Substitutions in a minibinder modelled against a Nostocales response regulator receiver protein

A phenylalanine, set in a loop between two helical stretches, was the most distinctive residue of the site on this target, a response regulator receiver protein from Nostocales. The starting design was a helical minibinder of 85 residues. All structures were computed, and each effect on binding came from a calculated assessment of the interface rather than from a measurement.

Target sequence: MNQSLAKNTSLQIVLVDGSDICLAGTSELIKHQYPDAKISIAQTANDAINQISNLQPHLLITDISLPDTQGKKAQTYIGIDFLQEVMQNYPKLNILVQSPYIKRLVQIKPAIDKHQGGFVIADKNITSQEMLLRIDGALKGFTCIKDITDVYLYPAIYEKLNIKPEILQLLRLAFNEGLQDKAIAAQICVSERTVRNHWDALQEALGIDCHELRNQGKNIRIVTKIRAREAGLID

Starting binder sequence: MSGGYTAKEVVDKLFEMVEENKKIDRELIEDLIEIYETEGLDSDLTFATFAVAVQVFGKSPENARELKTNPELNKKLLRKVLEKI

Modelled complex:
């Protein structure tokens, strides 16, 4: 008789967080409510991808701020790229995102809207009862994203940018890695003029009047960073 | 019957009551039923319906997965909530 029937009857959860304390707390909470659940732990995005591929879980619970490999610094763009890859490759996987950085999910809202499995978000400071409710909802295929729909400051950003990877990459290279435009252009294999055009498009979408800022003596790059952070595009 | 709340406002208010384990306001449940009648399904609405039912009945409703696609099931469940509270 095929043992897959017995192996597939228990709930399989992949739990992804860089913090041992968060992993232990969430694992204990899950085991209390779902005593037969099999919980597999990952602390990096790359390990999480491998575990999802190997285990085919019913539910992914993940933070956004993750390192890509062991010993590297946790960054929110790594978790965003990870979630986008997971939804592309596993469109029916139920997902719960628990993070203080849930506003970053606006960057992938079109992917969330198309996701066939459950997608539920949770702020870091919710109670155990609230977390169990969200786990149950995600397992039943519900989507709840109300906490990321309150970004009203820059409505044009999401229509005009339409989740353009080159804009997100520009922001990462400039503000996470500290590269100047010449180095950015070289790294993404485009002209410096193309990099300038990307800055212009982003600044227009953020409502930045560069002429006005220059007249006020303000640094356009710093104001752009502040506005991008307010819009949820970067940390 | 209270009027004037958008679907988003009703969801936000109901979710706050559930998360804080507060008594569920009858008028908000009636508003949610009216929203289903006039606007149809939405993912945040169906999750709010699910969350309210879990708080009021102490367990996940039967056929919870069908709430995502069946507006009449959502309204039926909410009417049972009104009978309980």
């Amino acid at each position: 008789m095929n043992q897959s029937l017995a192996k597939n009857t228990s709930l399989q959860i992949v739990l992804v967080d860089g913090s041992d304390i968060c992993l232990a707390g969430t694992s204990e909470l899950i085991k209390h409510q779902y005593p037969d659940a099999k919980i597999s732990i990952a602390q990096t995005a790359n390990d999480a991808i491998n575990q999802i591929s190997n285990l085919q879980p019913h539910l992914l619970i993940t933070d956004i701020s993750l390192p890509d490999t062991q010993g590297k610094k946790a960054q929110t763009y790594i978790g965003i790229d990870f979630l986008q890859e997971v939804m592309q490759n596993y469109p029916k996987l139920n997902i719960l995102v628990q993070s203080p950085y849930i506003k970053r999910l606006v960057q992938i809202k079109p992917a969330i809207d198309k996701h066939q499995g459950g997608f539920v978000i949770a702020d870091k400071n919710i109670t155990s009862q609230e977390m169990l409710l969200r786990i149950d909802g995600a397992l039943k295929g519900f989507t709840c994203i109300k906490d990321i729909t309150d970004v009203y400051l820059y409505p044009a950003i999401y229509e005009k940018l339409n989740i353009k990877p080159e804009i997100l990459q520009l922001l990462r290279l400039a503000f996470n890695e500290g590269l100047q435009d010449k180095a950015i252009a070289a790294q993404i294999c485009v002209s410096e003029r193309t990099v300038r055009n990307h800055w212009d498009a982003l600044q227009e979408a953020l409502g930045i009047d560069c002429h006005e800022l220059r007249n006020q003596g303000k640094n356009i790059r710093i104001v752009t960073k502040i506005r991008a952070r307010e819009a949820g595009l970067i940390d | 019957m209270s009027g004037g709340y958008t679907a988003k406002e009703v969801v936000d208010k109901l979710f706050e009551m559930v998360e804080e384990n507060k008594k569920i306001d009858r008028e908000l449940i009636e508003d949610l039923i009216e929203i289903y009648e006039t606007e149809g399904l939405d993912s945040d609405l169906t999750f709010a319906t699910f969350a309210v039912a879990v708080q009021v009945f102490g367990k996940s409703p039967e056929n919870a997965r069908e709430l995502k696609t069946n507006p009449e099931l959502n309204k039926k469940l909410l009417r049972k909530v009104l009978e309980k509270i």

That phenylalanine, target F142, was contacted by T46, F47 and F50 from binder helix 3 and by L67 and K68 from binder helix 4. Binder helix 1 lay along a more charged stretch that included target E130, R134, K146 and D150. Each round applied a set of substitutions to the best binder so far, the incumbent, and was compared with it.

In round 1, S43H/F50V was predicted to bind far more weakly, and the starting design stayed. Both positions lay in binder helix 3, where S43 had rested against target T143 and F50 had spread across target L133, D136, G137, K140 and F142. The variant could not be placed reliably on the target. Valine probably left much of that broad surface uncovered, although histidine may also have crowded T143.

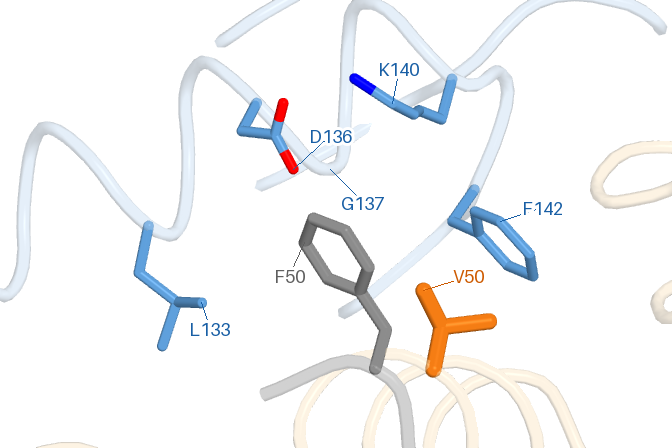
F50V near target L133, G137 and F142, with the old side chain in gray, the new one in orange and target residues in blue. Dashes in these pictures mark polar contacts in a single prediction; the text goes by what most predictions agree on, which may be fewer bonds.

Round 2 introduced K8R/D44E/S60D, which was expected to hurt and was not kept. In binder helix 1, position 8 exchanged a salt bridge with target D150 for a hydrogen bond and packing with target T149. Binder E44 preserved the aspartate's hydrogen bonds to the backbone of target I145 and K146. In a binder loop, D60 paired with target K140 but also approached the negative target D136. That repulsion, or the loss of contact between binder F47 and target R134, may have offset the new interactions.

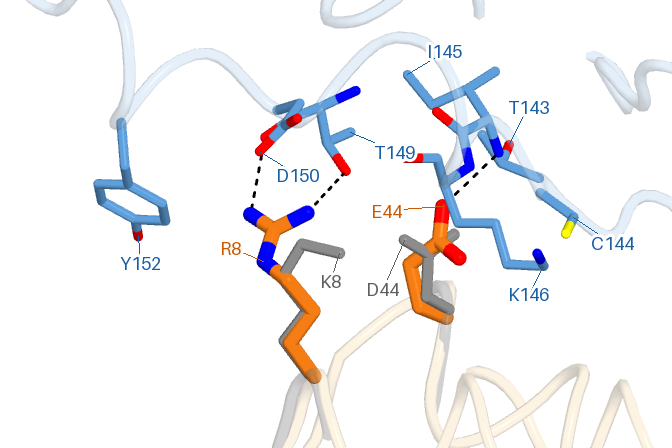
D44E and K8R beside target I145, K146, T149 and D150.

With E19R/F47Y/F50W, round 3 gave a binder predicted to bind more tightly, and it became the incumbent. In binder helix 1, E19 had formed a salt bridge with target R134 while lying close to the like charge of target E130; arginine gave up both and still packed against E130. Binder Y47 retained target F142 and C144 but not R134, while binder W50 covered target L133, D136, G137 and F142. Binder positions 50 and 64 both lost touch with target K140. The larger indole plausibly suited the surface over G137, which has no side chain, but relief of charge repulsion could equally have contributed.

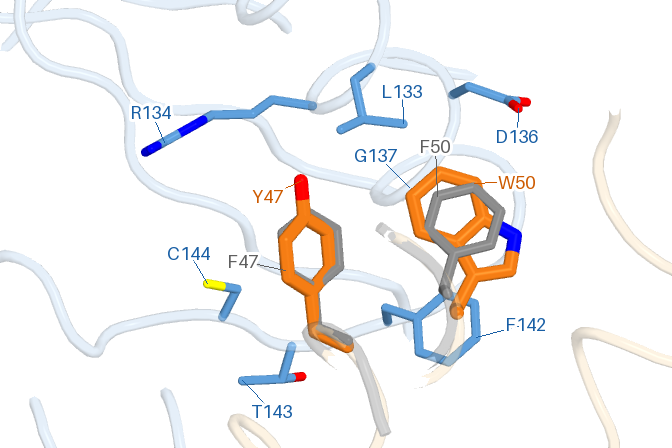
F50W and F47Y among target L133, G137, F142 and C144.

The round 4 variant, F15R/S43G/K68R, was predicted to bind more weakly and was set aside. F15, in binder helix 1, had packed against target C144 and K146. Arginine lost C144 and brought a positive charge near target R134 and K146, and binder K8 now lay near K146 as well. Binder G43 only grazed target T143. Binder R68 added a hydrogen bond to the backbone of target Q116, but repulsion and reduced packing seemed to outweigh it.

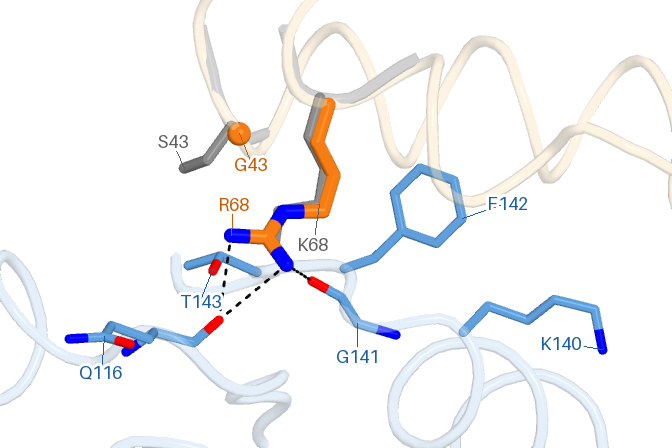
K68R and S43G with target Q116, G141, F142 and T143.

For K8E/E39N/K68R, in round 5, no appreciable change in binding was predicted, and the incumbent remained. Binder E8 lost the salt bridge with target D150, and position 39, in binder helix 2, made no consistent target contact in either form. Binder R68 matched lysine in hydrogen bonding to the backbone of target G141 and packing against G141 and F142. This suggested that the D150 pairing was dispensable and that K68R was not the main liability in round 4.

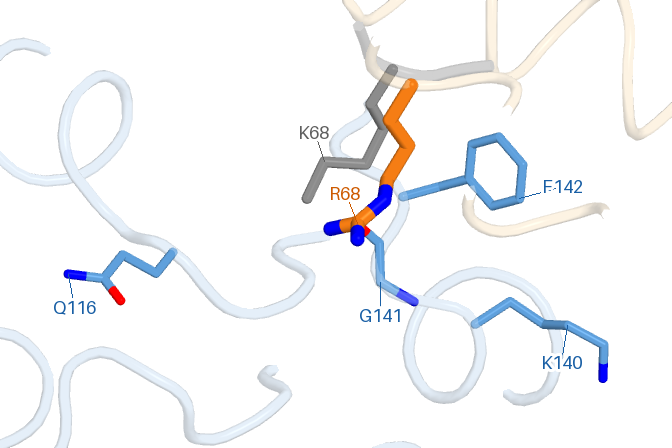
K68R next to target Q116, G141 and F142.

Round 6 tested V54A/A64Q, which was expected to hurt greatly and was discarded. V54, in binder helix 3, had made a hydrophobic contact with target L133, and A64, in helix 4, had sat against target F142. No dependable binding arrangement emerged. Alanine may have been too short to reach L133, or glutamine too large for the space beside F142.

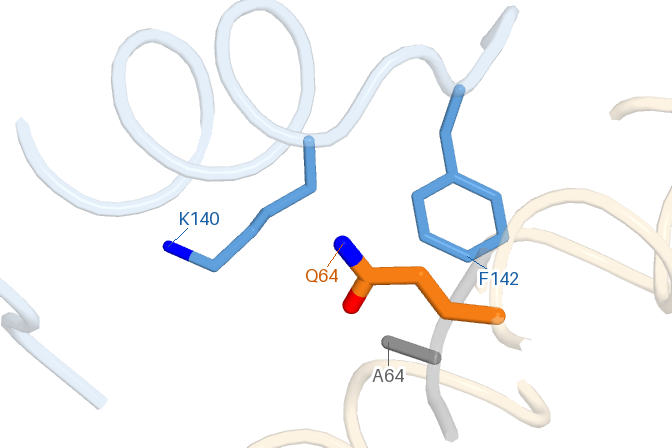
A64Q alongside target K140 and F142.

V11A/Y47E/A51G, in round 7, was predicted to bind much more weakly and was dropped. Binder V11 had contacted target K146 from helix 1, binder Y47 had lain on target F142 and C144, and binder A51 had brushed target L133. The complex could not be modelled with confidence. A carboxylate in place of an aromatic ring would be a poor match for that nonpolar patch, and glycine could also have loosened binder helix 3.

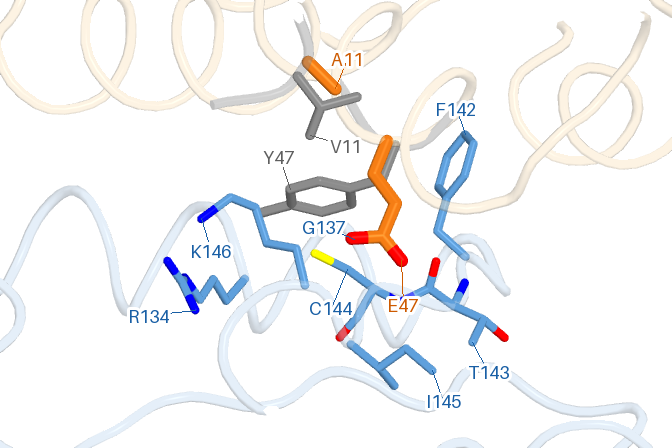
Y47E and V11A shown with target F142, C144 and K146.

In round 8, D44W/Y47H was expected to hurt severely, leaving the incumbent in place. The position of this variant on the target was also unresolved. Tryptophan had no carboxylate to accept the hydrogen bonds that binder D44 had received from the backbone of target I145 and K146. Histidine offered a smaller, more polar ring to target F142 and C144. Either could have accounted for the result.

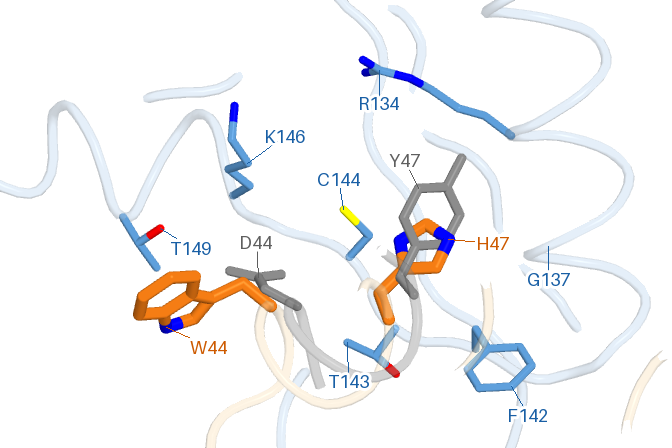
Y47H and D44W near target F142, C144 and K146.

Round 9 brought G3S/L45R, which was predicted to bind more tightly and was adopted. Neither binder position 3, in the N-terminal loop, nor position 45, in helix 3, contacted the target consistently before or after substitution. Binder W50 gained packing against target K140, which hinted at a small shift in fit, but the substituted residues' own contacts did not explain the gain.

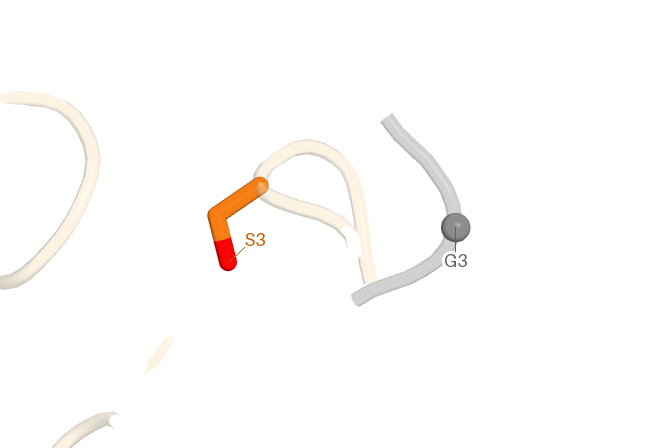
G3S, with the old binder overlaid on the new pose and no target residue near enough to draw.

The substitutions of round 10, K8L/A48I, were expected to help and were carried forward. Binder position 8 traded its salt bridge with target D150 for hydrophobic packing against target V151. Since a solvent-exposed ion pair often contributes little, this may have been a profitable exchange, consistent with round 5. Binder I48, like the alanine before it, had no lasting target contact, though an indirect effect through helix 3 could not be excluded.

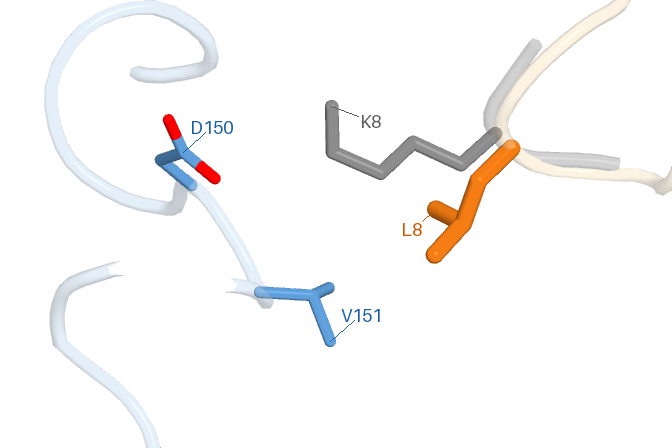
K8L beside target D150 and V151.

In round 11, S60P/R65A/L67A was predicted to bind far more weakly and was rejected. Binder S60 had packed against target K140, which proline scarcely reached. R65, in binder helix 4, had hydrogen bonded to the backbone of target L139 and lain along K140, and alanine did neither. Binder A67 still met target F142, but with a smaller side chain. Together these changes appeared to weaken the hold on the end of the target helix and the adjoining loop.

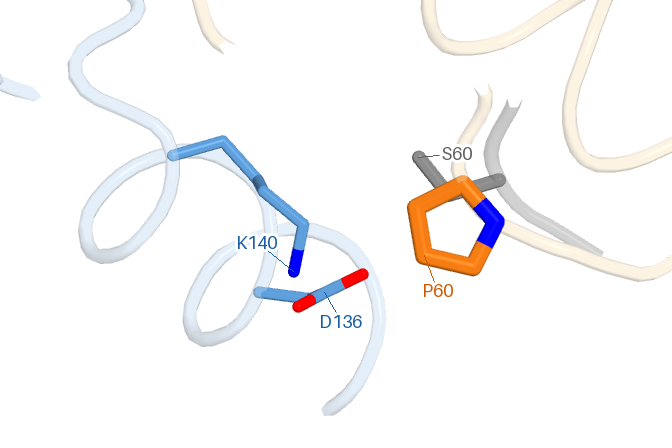
S60P near target D136 and K140.

D12S/R19K, in round 12, was predicted to leave binding about the same and did not displace the incumbent. In binder helix 1, position 12 replaced its salt bridge and packing with target K146 by a hydrogen bond to the same residue. Binder R19 had by then formed a salt bridge with target D123; lysine lost it while remaining near the positive target R134. Neither ion pair therefore seemed essential.

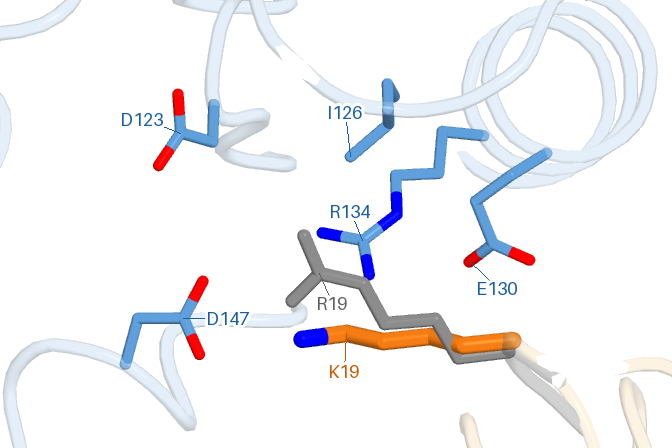
R19K among target D123, E130 and R134.

Round 13 made R19S/V54F, which was expected to hurt and was not retained. Binder S19 gave up the pairing with target D123 and made only marginal contact with target E130. Binder F54 packed against target L133, as valine had, and binder R65 gained a hydrogen bond to the backbone of target K140. Because losing the D123 pairing had been tolerated in round 12, the shortness of serine or the bulk of phenylalanine was the likelier cause.

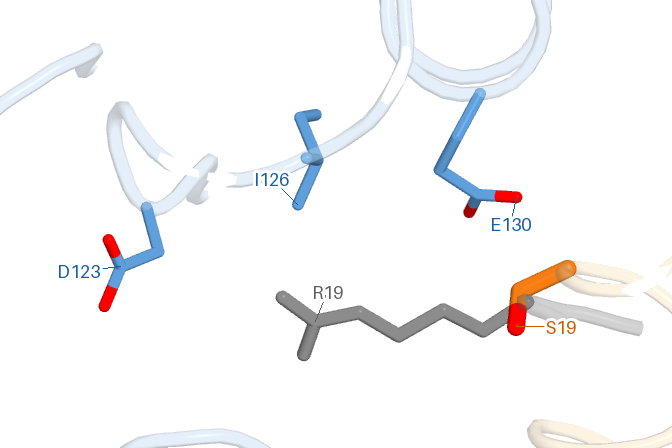
R19S with target D123, I126 and E130.

For D12L/A51L/R65Y, round 14 predicted much weaker binding, and the incumbent stood. Binder L12 no longer engaged target K146, and binder D44 lost its hydrogen bond to that residue's backbone. Binder Y65 lacked the arginine's bond to target L139 and barely met target K140. Binder L51 packed more fully against target L133 and binder R19 paired with target E130, but these gains apparently could not make up for the lost polar contacts.

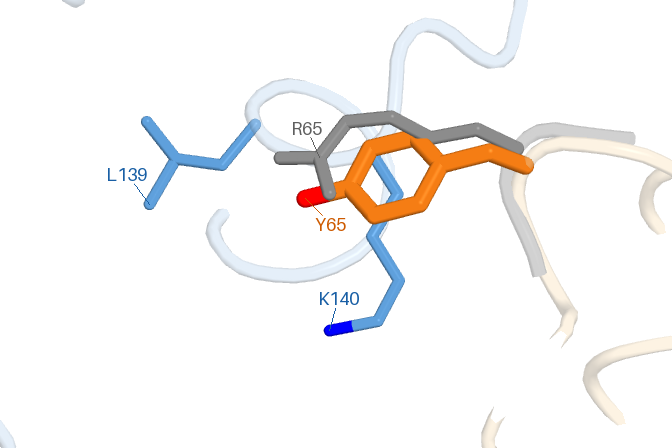
R65Y next to target L139 and K140.

In round 15, W50R/R65A was expected to hurt badly and was not adopted. No trustworthy model of the complex was obtained. Arginine placed a flexible, charged chain where binder W50 had covered target L133, D136, G137, K140 and F142, and alanine again removed the group that had bonded to the backbone of target L139. Both changes could have contributed.

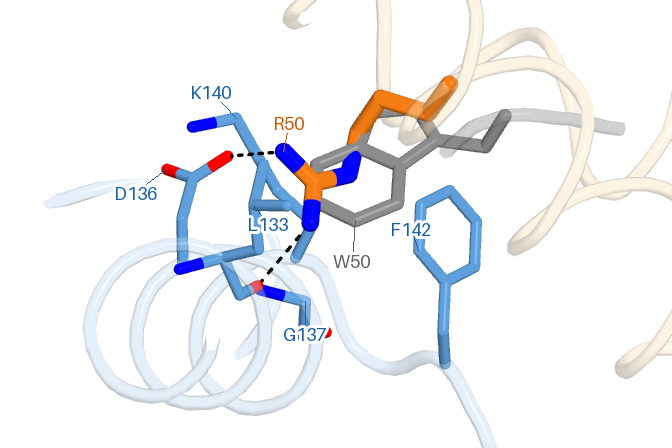
W50R among target L133, D136, G137, K140 and F142.

The best design overall was that of round 10, which carried G3S/K8L/E19R/L45R/F47Y/A48I/F50W. It was predicted to bind far more tightly than the starting design, and its interface was modelled with confidence.

Final binder sequence: MSSGYTALEVVDKLFEMVRENKKIDRELIEDLIEIYETEGLDSDRTYITWAVAVQVFGKSPENARELKTNPELNKKLLRKVLEKI

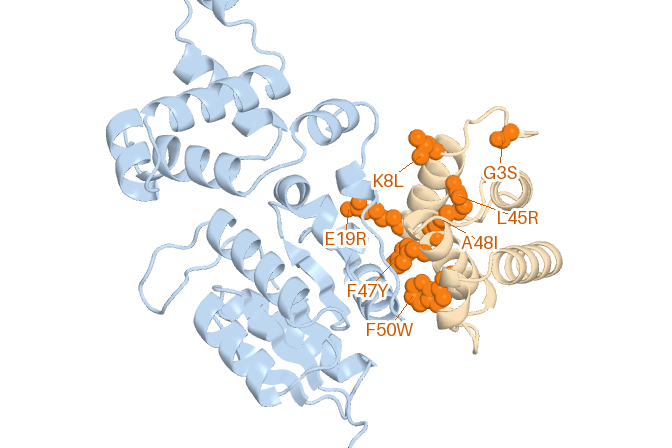
The final complex, with the target in pale blue, the binder in pale orange and side chains that differ from the start as orange spheres.

Because every round combined substitutions, the preferences of individual positions remained inferences. The predictions favored an aromatic center, with binder W50 over target L133, G137 and F142 and binder Y47 and F15 against target C144. Around it they favored a compact hydrophobic residue at binder position 54, a small one at 64 and leucine at 67. They also favored side chains able to hydrogen bond to the target backbone: aspartate at binder position 44 for target I145 and K146, arginine at 65 for target L139, and lysine or arginine at 68 for target G141. Along binder helix 1, the preferred designs had leucine at position 8 against target V151, a polar partner for target K146 at 12 and a long basic residue at 19, while individual salt bridges appeared negotiable. The predictions argued against smaller or charged replacements for the central aromatics, a positive charge at binder position 15, and removal of the backbone hydrogen bonds at binder positions 44 and 65.